Researcher: The target is an Immunity protein 35 domain-containing protein from Streptomyces: MSTSEHVDWQTTADALSALPVGARALVWVRRTDGRSREAVGWLLNAVVTAEGVMLLDGSSGVPLSLDPAGVHRLHVIRYR

The starting antibody Fv, numbered sequentially along its heavy (H:) and light (L:) chains, is: VH: QVQLQQSGPGLVKPSGTLSLTCAVSGASWNVLARWSWVRQSPGRGLEWIGGILYNGSSRYSPSLKSRVTMSVDQPKNQFSLHLTSVTAADTAVYYCARLEFRTSYWGQGTLVTVSS VL: DIQLTQSPSSLSVSVGDRVTITCRASQAISNFFAWYQQKPGKAPKLLLYATDNRASGVPSRFSGSGSGTDFTLTISSLQPEDFATYYCQHTESSYFFGGGTKVEIK

Co-folded model of the target and the binder:
């Protein structure tokens, strides 16, 4: 298991894309609501495929609109 | 297969805005991909302009950042480039591209000439 | 800001020759490094990613190596279809390209 932290989606995308095909990671999107650093966030599954990185919402199995506004920190937690 | 089709005017007046659109087909919406614009002028080679993720997160080349915006139209599966305050130095072939770590897909290229 | 300097800028060679093109970064970088081939009137095509991995459908005569500041593309036995311009690219953060190397028939 390995982890990395990022301040924006661009560096997160770079880190995920560099993992080997077949790698699996959790992406923990920490957000702010203007009052608390831990108010609203997302936990996503990432699977690295030959065609790119697939993101899956842990609750729906499909990506939701991932608003880049309000992003505080992104954590990539590779578990496979 | 992922295919990229460019559209937009090939002639722009000096001080005007260069605007191009890239329509994407054959791509899975659940793939995190960076959609990029790259230009190539005679004698200058390839120049990355910027890239945008499907969620709208963008990054621009530092040399162009003050004049560049990009946007994504998720329902239409399109992304666009706007370059303001153009001069003759912006005359180039413009490509849209999906530049992934292991793959690349490119549009057909659009020659944009900045001329009065 | 990382700048990439390719050498040579052009190269005159014959079919069957071993070709080596180099790309030097202005400071040490990771192995997130790519090579592209471009023929006149066509969009670039990805050849190698992560320094030494061939993209899908790329012949085994194309290989890459390097680390730190110095990276190379090698074509072990040049074929007629390999006459083209080659670009290096740093694929971390801002995707800067090198200035290109034109490989021409002797």
């Amino acid at each position: 298991m390995s982890t990395s932290e990022h301040v924006d989606w661009q560096t997160t995308a770079d880190a995920l894309s560099a993992l080997p095909v077949g790698a699996r990671a959790l992406v923990w999107v920490r957000r702010t609501d203007g009052r608390s650093r831990e108010a609203v966030g997302w936990l996503l599954n990432a699977v690295v495929t030959a065609e790119g990185v697939m993101l899956l919402d842990g609750s729906s199995g499909v990506p939701l609109s991932l608003d880049p506004a309000g992003v505080h920190r992104l954590h990539v937690i590779r578990y496979r | 297969q992922v295919q990229l089709q460019q559209s937009g005017p090939g002639l722009v007046k000096p001080s005007g805005t260069l605007s191009l659109t890239c329509a994407v087909s054959g791509a899975s919406w659940n793939v995190l991909a960076r959609w990029s614009w790259v230009r190539q002028s005679p004698g200058r080679g390839l120049e990355w302009i910027g890239g945008i993720l499907y969620n709208g997160s963008s990054r621009y080349s530092p040399s162009l950042k003050s004049r560049v915006t990009m946007s994504v139209d998720q329902p239409k599966n399109q992304f666009s480039l706007h370059l303001t305050s153009v001069t003759a130095a912006d005359t180039a072939v413009y490509y849209c591209a999906r530049l992934e770590f292991r793959t690349s897909y490119w549009g057909q290229g659009t020659l944009v000439t900045v001329s009065s | 800001d990382i700048q990439l300097t390719q050498s040579p800028s052009s190269l005159s060679v014959s079919v069957g020759d071993r070709v080596t093109i180099t790309c030097r970064a202005s400071q040490a970088i990771s192995n997130f490094f790519a090579w592209y081939q471009q023929k006149p009137g066509k969009a670039p095509k990805l050849l190698l990613y992560a320094t030494d991995n061939r993209a899908s459908g790329v012949p085994s005569r194309f290989s890459g190596s390097g680390s730190g500041t110095d990276f190379t593309l090698t074509i072990s036995s040049l074929q007629p279809e390999d006459f083209a311009t080659y670009y290096c690219q740093h694929t971390e953060s801002s995707y800067f390209f090198g200035g290109g190397t034109k490989v021409e028939i002797k």

Modeller: The structures and outcomes I describe are computed predictions, plausible but untested by experiment.

Researcher: The first candidate is H:Val31→His/H:Arg34→Ser/H:Ser57→Ile. On the target, the valine rests against Gly52, the arginine hydrogen-bonds to Gln10 and pairs with Asp14, and the serine contacts Gln10 and Pro68. How would it fare against the starting design?

Modeller: Likely far worse. No reliable binding pose emerges. Both mutations beside the target's Gln10 could disturb the fit there, but the effects can't be separated.

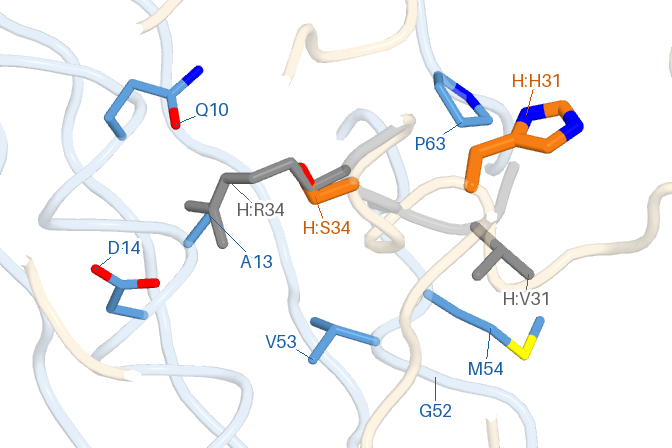
H:Arg34→Ser and H:Val31→His overlaid on the earlier pose near Gln10, Asp14 and Gly52, with old side chains gray, new ones orange and target residues blue. Here and below, any dashes link polar atoms that lie close in one sampled model; the discussion ignores those that don't recur across predictions.

Researcher: Next is H:Asn55→Asp/H:Arg102→Thr/H:Tyr105→Phe. The asparagine lies against the target's Leu66, and the tyrosine hydrogen-bonds to Glu51. The arginine, in CDR-H3, bonds to the backbone of Ser17 and Leu19 and leans on Val21. Would I regret ordering it?

Modeller: Probably; predicted binding is much worse, with no trustworthy placement. Threonine may be too short to reach that backbone, and aspartate would put a charge beside a leucine. Phenylalanine also lacks tyrosine's hydroxyl.

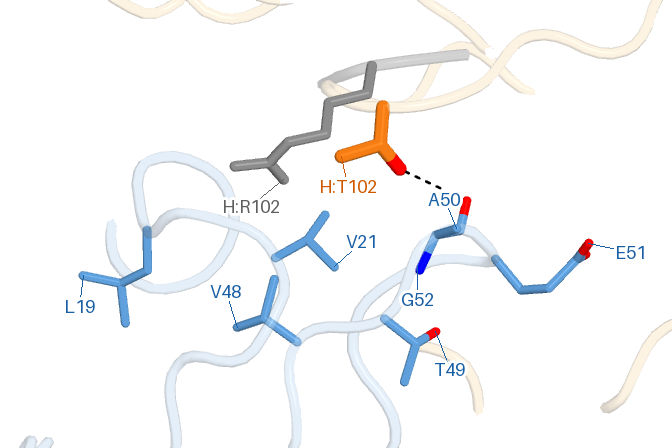
H:Arg102→Thr with the target's Leu19, Val21 and Ala50.

Researcher: H:Ser57→Leu/H:Phe101→His/H:Arg102→Trp replaces that serine and arginine again, along with a phenylalanine lying across the target's Ser17 and Ala18. True or false: it costs binding.

Modeller: True, a large loss is predicted, and the docking is uncertain. Tryptophan's rigid ring may be unable to mimic arginine's bonds to the backbone, though the other mutations could contribute.

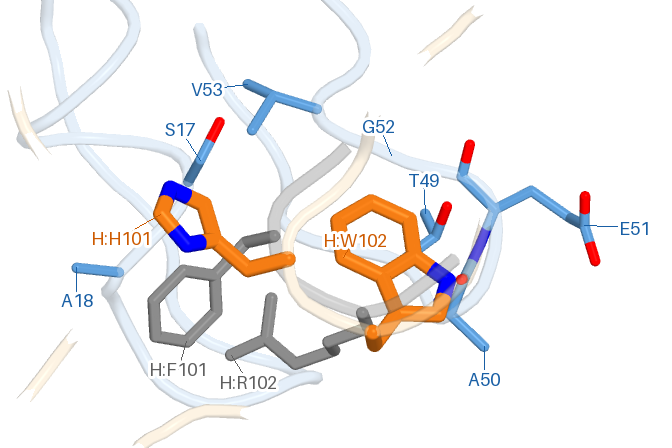
H:Arg102→Trp and H:Phe101→His overlaid on the earlier pose near the target's Ser17, Ala18 and Glu51.

Researcher: Consider H:Leu32→Phe/H:Ser58→Val/H:Phe101→Glu. The leucine, in CDR-H1, nestles among the target's Trp9, Ala13, Val53 and Leu55, bonding backbone to backbone with Val53. The serine grazes Gln10, and the phenylalanine covers Ser17 and Ala18. Keep or toss?

Modeller: Toss; modelled binding drops sharply and no convincing complex forms. A ring may crowd the leucine's hydrophobic niche between helix and strand, or glutamate may sit poorly by a helix that already carries Asp14.

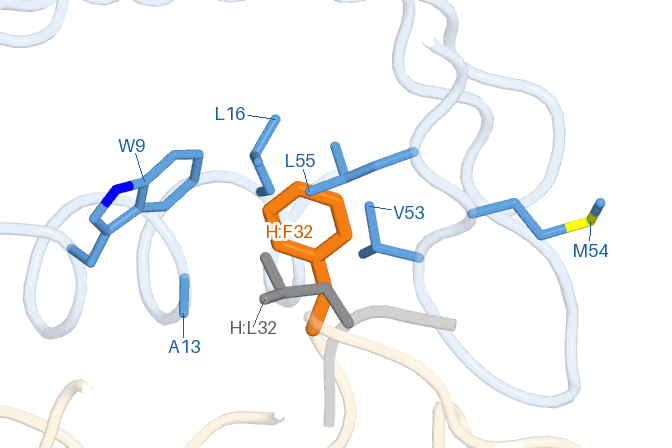
H:Leu32→Phe overlaid on the earlier pose among the target's Trp9, Ala13, Val53 and Leu55.

Researcher: H:Leu53→Tyr changes a CDR-H2 leucine that presses on the target's Trp9, Gln10 and Ala13. In the model, does it tighten or loosen the complex?

Modeller: It loosens the modelled complex greatly, leaving no dependable pose. This mutation comes alone, so the position itself is sensitive. I infer that a compact, nonpolar side chain fits this helix face better than a long ring with a polar tip.

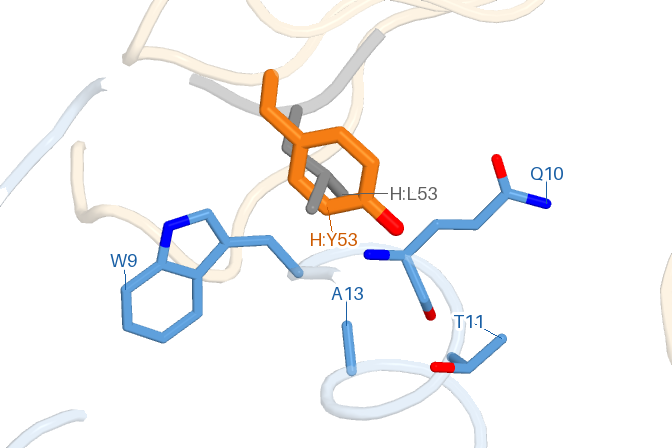
H:Leu53→Tyr beside the target's Trp9, Gln10 and Ala13.

Researcher: Suppose the binder carries only H:Arg102→Asn, replacing the arginine at the target's Ser17, Leu19 and Val21. How does it compare with the start?

Modeller: Likely much worse, with its position on the target unresolved. Asparagine can donate hydrogen bonds, but it is short and neutral. Backbone carbonyls left exposed at the end of a helix attract positive groups, so arginine's reach and charge probably both matter. That could also account for the threonine and tryptophan candidates.

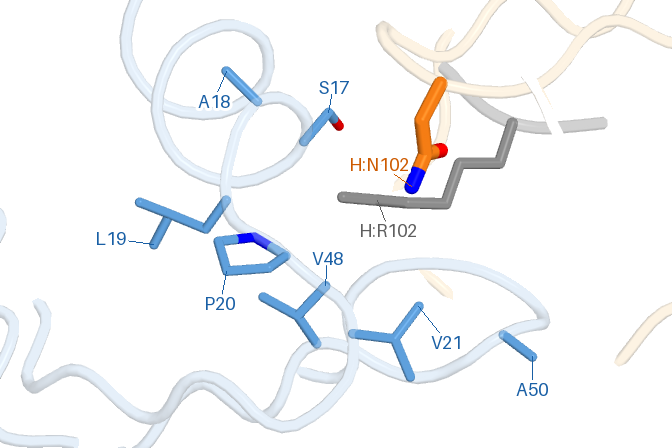
H:Arg102→Asn near the target's Ser17, Leu19 and Val21.

Researcher: In H:Asn55→Asp/H:Ser58→Gly/H:Thr103→Pro, the asparagine touches the target's Leu66, while the serine and threonine just brush Gln10 and Ala50. Is this an order I'd regret?

Modeller: Probably; binding is expected to fall steeply, and no pose is credible. Aspartate again meets a nonpolar neighbour. Glycine and proline also alter backbone flexibility, and proline would directly follow H:Arg102. Any of them could be responsible.

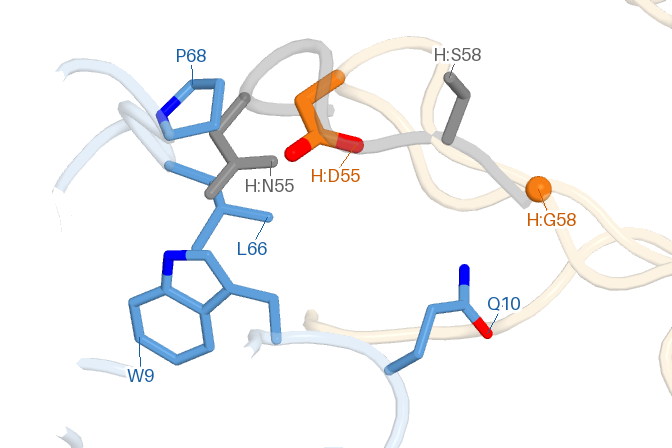
H:Asn55→Asp and H:Ser58→Gly near the target's Trp9, Gln10, Leu66 and Pro68.

Researcher: H:Ile52→Leu alters a CDR-H2 residue with no persistent target contact. True or false: it gives up some binding.

Modeller: True, and the predicted loss is large, with no clear docking. The contacts don't explain it. Perhaps isoleucine's branching near the backbone helps hold the adjacent H:Leu53 in place.

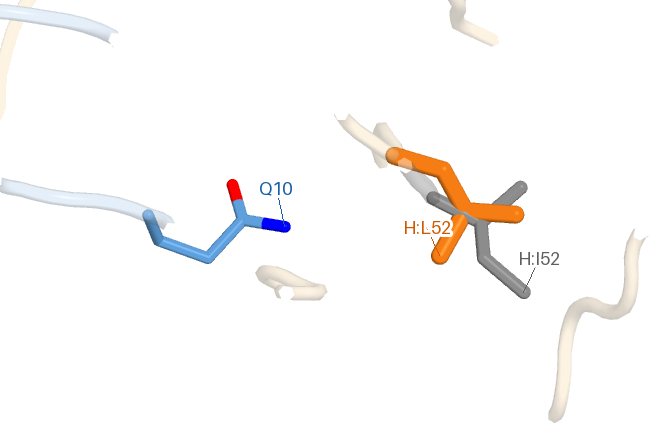
H:Ile52→Leu overlaid on the earlier pose near the target's Gln10.

Researcher: Now H:Gly51→Leu/H:Arg102→Tyr/L:Phe32→Trp. The glycine hardly meets the target's Gln10, the arginine holds the backbone of Ser17 and Leu19, and the phenylalanine rests on Ala18. Keep or toss?

Modeller: Toss; computed binding is far weaker and the arrangement unreliable, so the starting design is still the current lead. Losing the arginine may be enough, although leucine could also overfill a site that held only glycine.

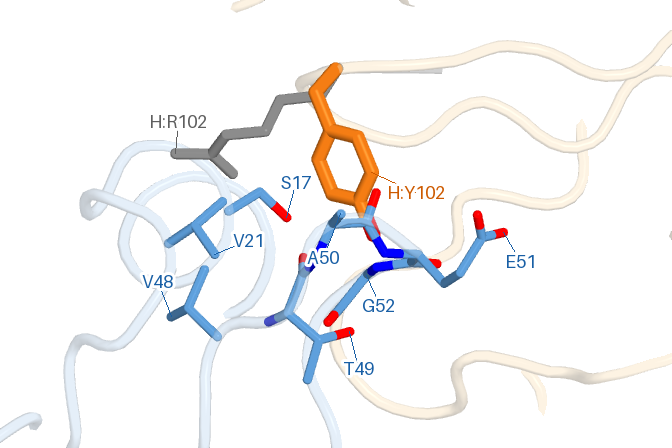
H:Arg102→Tyr overlaid on the earlier pose near the target's Ser17, Val21 and Glu51.

Researcher: H:Glu100→Gly removes a CDR-H3 side chain that only skims the target's Ser17. Tighter or looser?

Modeller: Tighter in the model, and it becomes the current lead. The glycine makes no lasting contact, but CDR-H2 gains some: H:Tyr54 meets Leu66, H:Asn55 meets Trp9, and H:Ser57 adds a hydrogen bond to Gln10. Removing a negative charge near an acidic surface, or freeing the loop, may let the binder settle better.

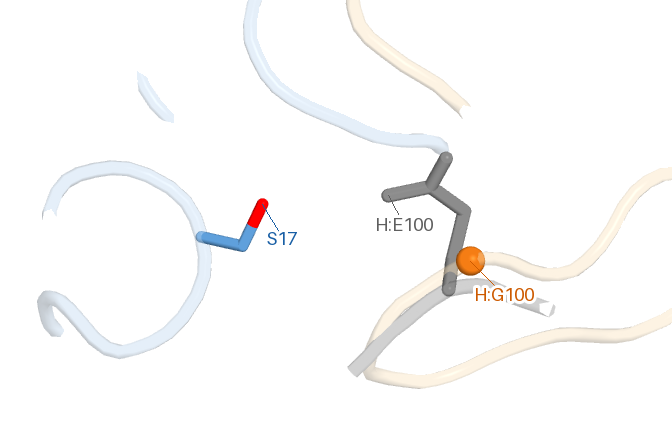
H:Glu100→Gly beside the target's Ser17.

Researcher: On that lead, take H:Leu53→Gln/H:Arg59→Gly/L:Glu92→Asn. The leucine sits on the target's Trp9, Gln10 and Ala13, the arginine pairs with Asp8 and lies along Gln10, and the glutamate is marginally in touch with Asp14. How would it fare?

Modeller: Likely far worse than the current lead, without a believable pose. Glutamine brings polarity to a spot that seems to prefer leucine, and glycine cannot make the salt bridge. Their shares of the loss are unknown.

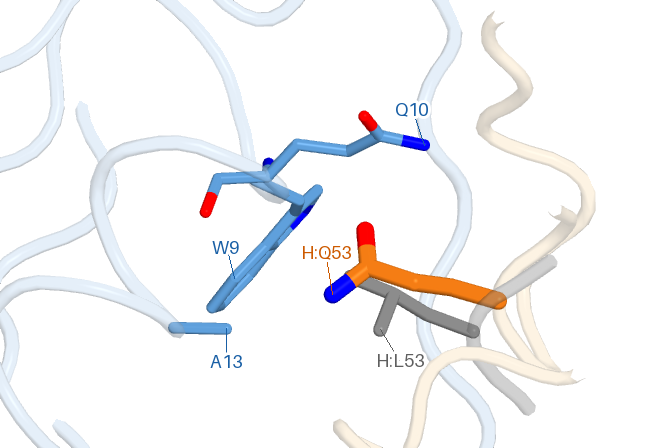
H:Leu53→Gln beside the target's Trp9, Gln10 and Ala13.

Researcher: L:Phe32→Tyr adds a hydroxyl to the CDR-L1 ring on the target's Ala18. Would I regret that one?

Modeller: Not really; predicted binding is about the same, so the current lead stays. Tyrosine still covers Ala18, suggesting that the ring does the work and the hydroxyl adds little. Elsewhere, H:Tyr54 leaves Leu66 and H:Asn55 leaves Trp9.

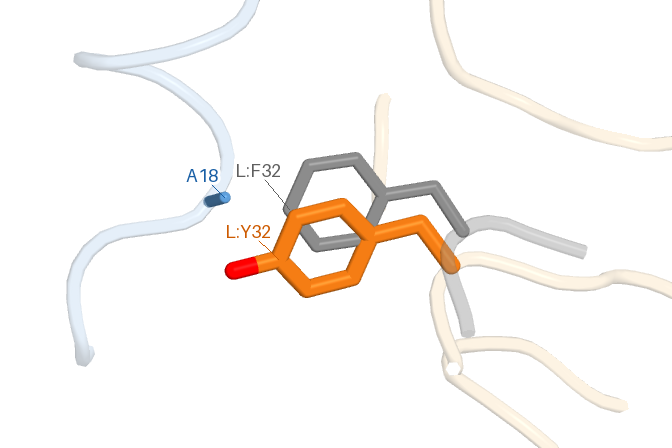
L:Phe32→Tyr beside the target's Ala18.

Researcher: With H:Val31→Met/H:Tyr54→Trp/H:Asn55→Ile, the valine touches the target's Gly52 and the tyrosine Leu66. The asparagine contacts Trp9 and Leu66, bonding to the latter's backbone. True or false: binding suffers.

Modeller: False; modelled binding is roughly unchanged, and the mutations aren't carried forward. Methionine stretches along Glu51 through Met54, and H:Asn30 gains Met54 and Pro63. Isoleucine stays against Trp9 and Leu66 without the hydrogen bond. However, the new tryptophan finds no stable partner, H:Arg98 loses a salt bridge to Glu51, and H:Tyr105 stops leaning on it. The gains and losses may cancel.

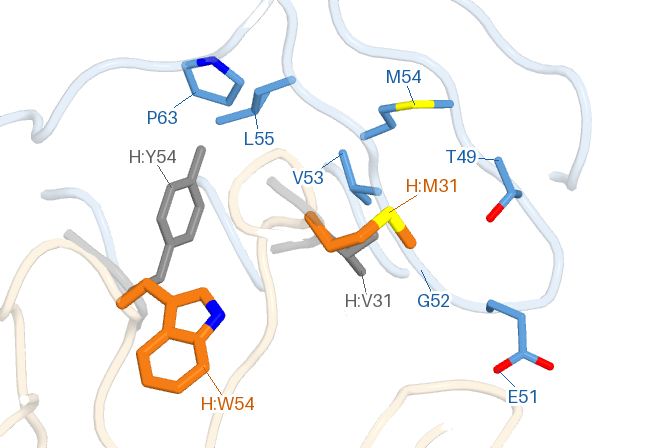
H:Val31→Met and H:Tyr54→Trp near the target's Glu51, Gly52, Met54 and Pro63.

Researcher: Then H:Arg34→Trp/H:Phe101→Lys/L:Ser93→Gly. The arginine bonds to the target's Gln10 and pairs with Asp14, the phenylalanine covers Ser17 and Ala18, and the serine's backbone bonds to Asp14. Keep or toss?

Modeller: Keep; predicted binding improves, making this the current lead. Tryptophan lies against Gln10, lysine retains Ser17 and Ala18, and glycine only grazes Asp14. H:Ser57 trades its hydrogen bonds to Gln10 for simple contact, while the H:Ser58 backbone picks one up. H:Leu53 slips off Gln10, and H:Leu32 regains Trp9.

So the salt bridge from H:Arg34 appears dispensable in this setting. A broad ring may compensate as the earlier serine could not, and lysine's charge may suit the end of the helix, but no mutation can be credited alone.

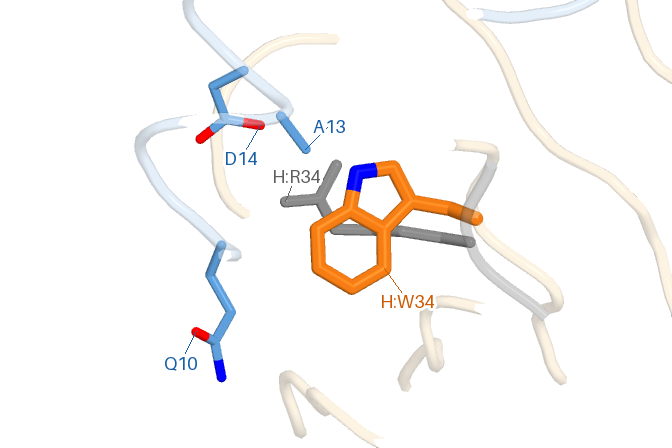
H:Arg34→Trp beside the target's Gln10, Ala13 and Asp14.

Researcher: On this lead, H:Trp29→Ile/H:Asn55→Ile/H:Tyr105→Arg replaces a tryptophan now without a consistent target contact, the asparagine bonded to the backbone of the target's Leu66, and the tyrosine bonded to Glu51. Does it tighten or loosen the complex?

Modeller: It tightens the predicted complex, and all the mutations are kept. H:Ile55 touches both Trp9 and Leu66, H:Ile29 stays clear, and H:Arg105 scarcely reaches Glu51. H:Tyr54 leaves Leu66 to bond with the backbone of Pro63, and framework H:Gln74 lies against Leu64 and bonds to its backbone. H:Val31 loses Gly52, and H:Leu32 loses Ala13.

Isoleucine suits its hydrophobic neighbours, but it also appeared in a candidate with no net gain. The benefit may therefore depend on the accompanying shift toward the target's Pro63–Leu64 loop.

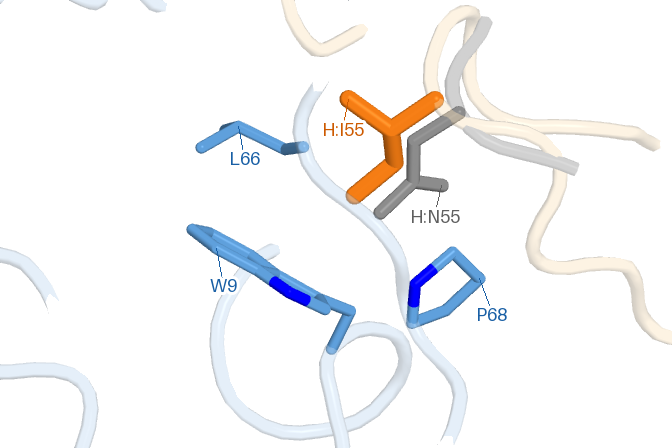
H:Asn55→Ile among the target's Trp9, Leu66 and Pro68.

Researcher: Which design is best overall?

Modeller: That last one, predicted to bind far better than the start, with a confidently modelled interface. It carries H:Trp29→Ile/H:Arg34→Trp/H:Asn55→Ile/H:Glu100→Gly/H:Phe101→Lys/H:Tyr105→Arg/L:Ser93→Gly, giving: VH: QVQLQQSGPGLVKPSGTLSLTCAVSGASINVLAWWSWVRQSPGRGLEWIGGILYIGSSRYSPSLKSRVTMSVDQPKNQFSLHLTSVTAADTAVYYCARLGKRTSRWGQGTLVTVSS VL: DIQLTQSPSSLSVSVGDRVTITCRASQAISNFFAWYQQKPGKAPKLLLYATDNRASGVPSRFSGSGSGTDFTLTISSLQPEDFATYYCQHTEGSYFFGGGTKVEIK

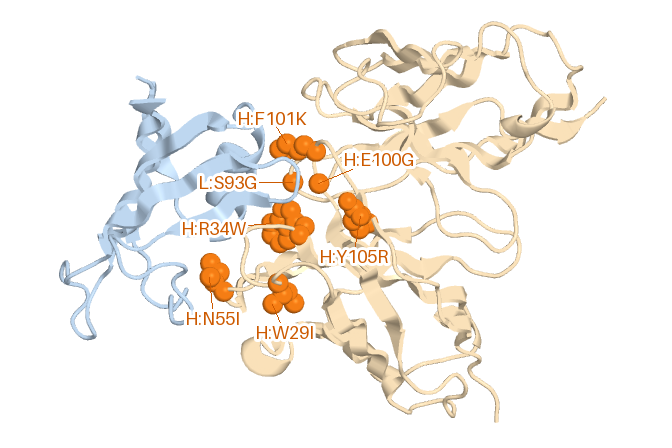
The whole final complex, with the target pale blue, the binder pale orange and side chains that differ from the start as orange spheres.

Researcher: What does this target want from a binder?

Modeller: The predictions favor aliphatic side chains around the target's Trp9: H:Leu32 reaching Val53 and Leu55, H:Leu53 against Ala13, and H:Ile55 beside Leu66. They also favor long, positively charged ones: H:Arg102 at the backbone of Ser17 and Leu19, H:Arg59 at Asp14, and H:Arg98 at Glu51. H:Trp34 on Gln10 and H:Lys101 on Ser17 and Ala18 work as part of a combination, and either phenylalanine or tyrosine at L:32 covers Ala18.

Single mutations argue for glycine over glutamate at H:100, and for leaving H:Ile52, H:Leu53 and H:Arg102 alone. With less certainty, since they appear only in combinations, the predictions advise against acids at H:55 or H:101, a ring at H:32, and larger hydrophobic residues at H:57.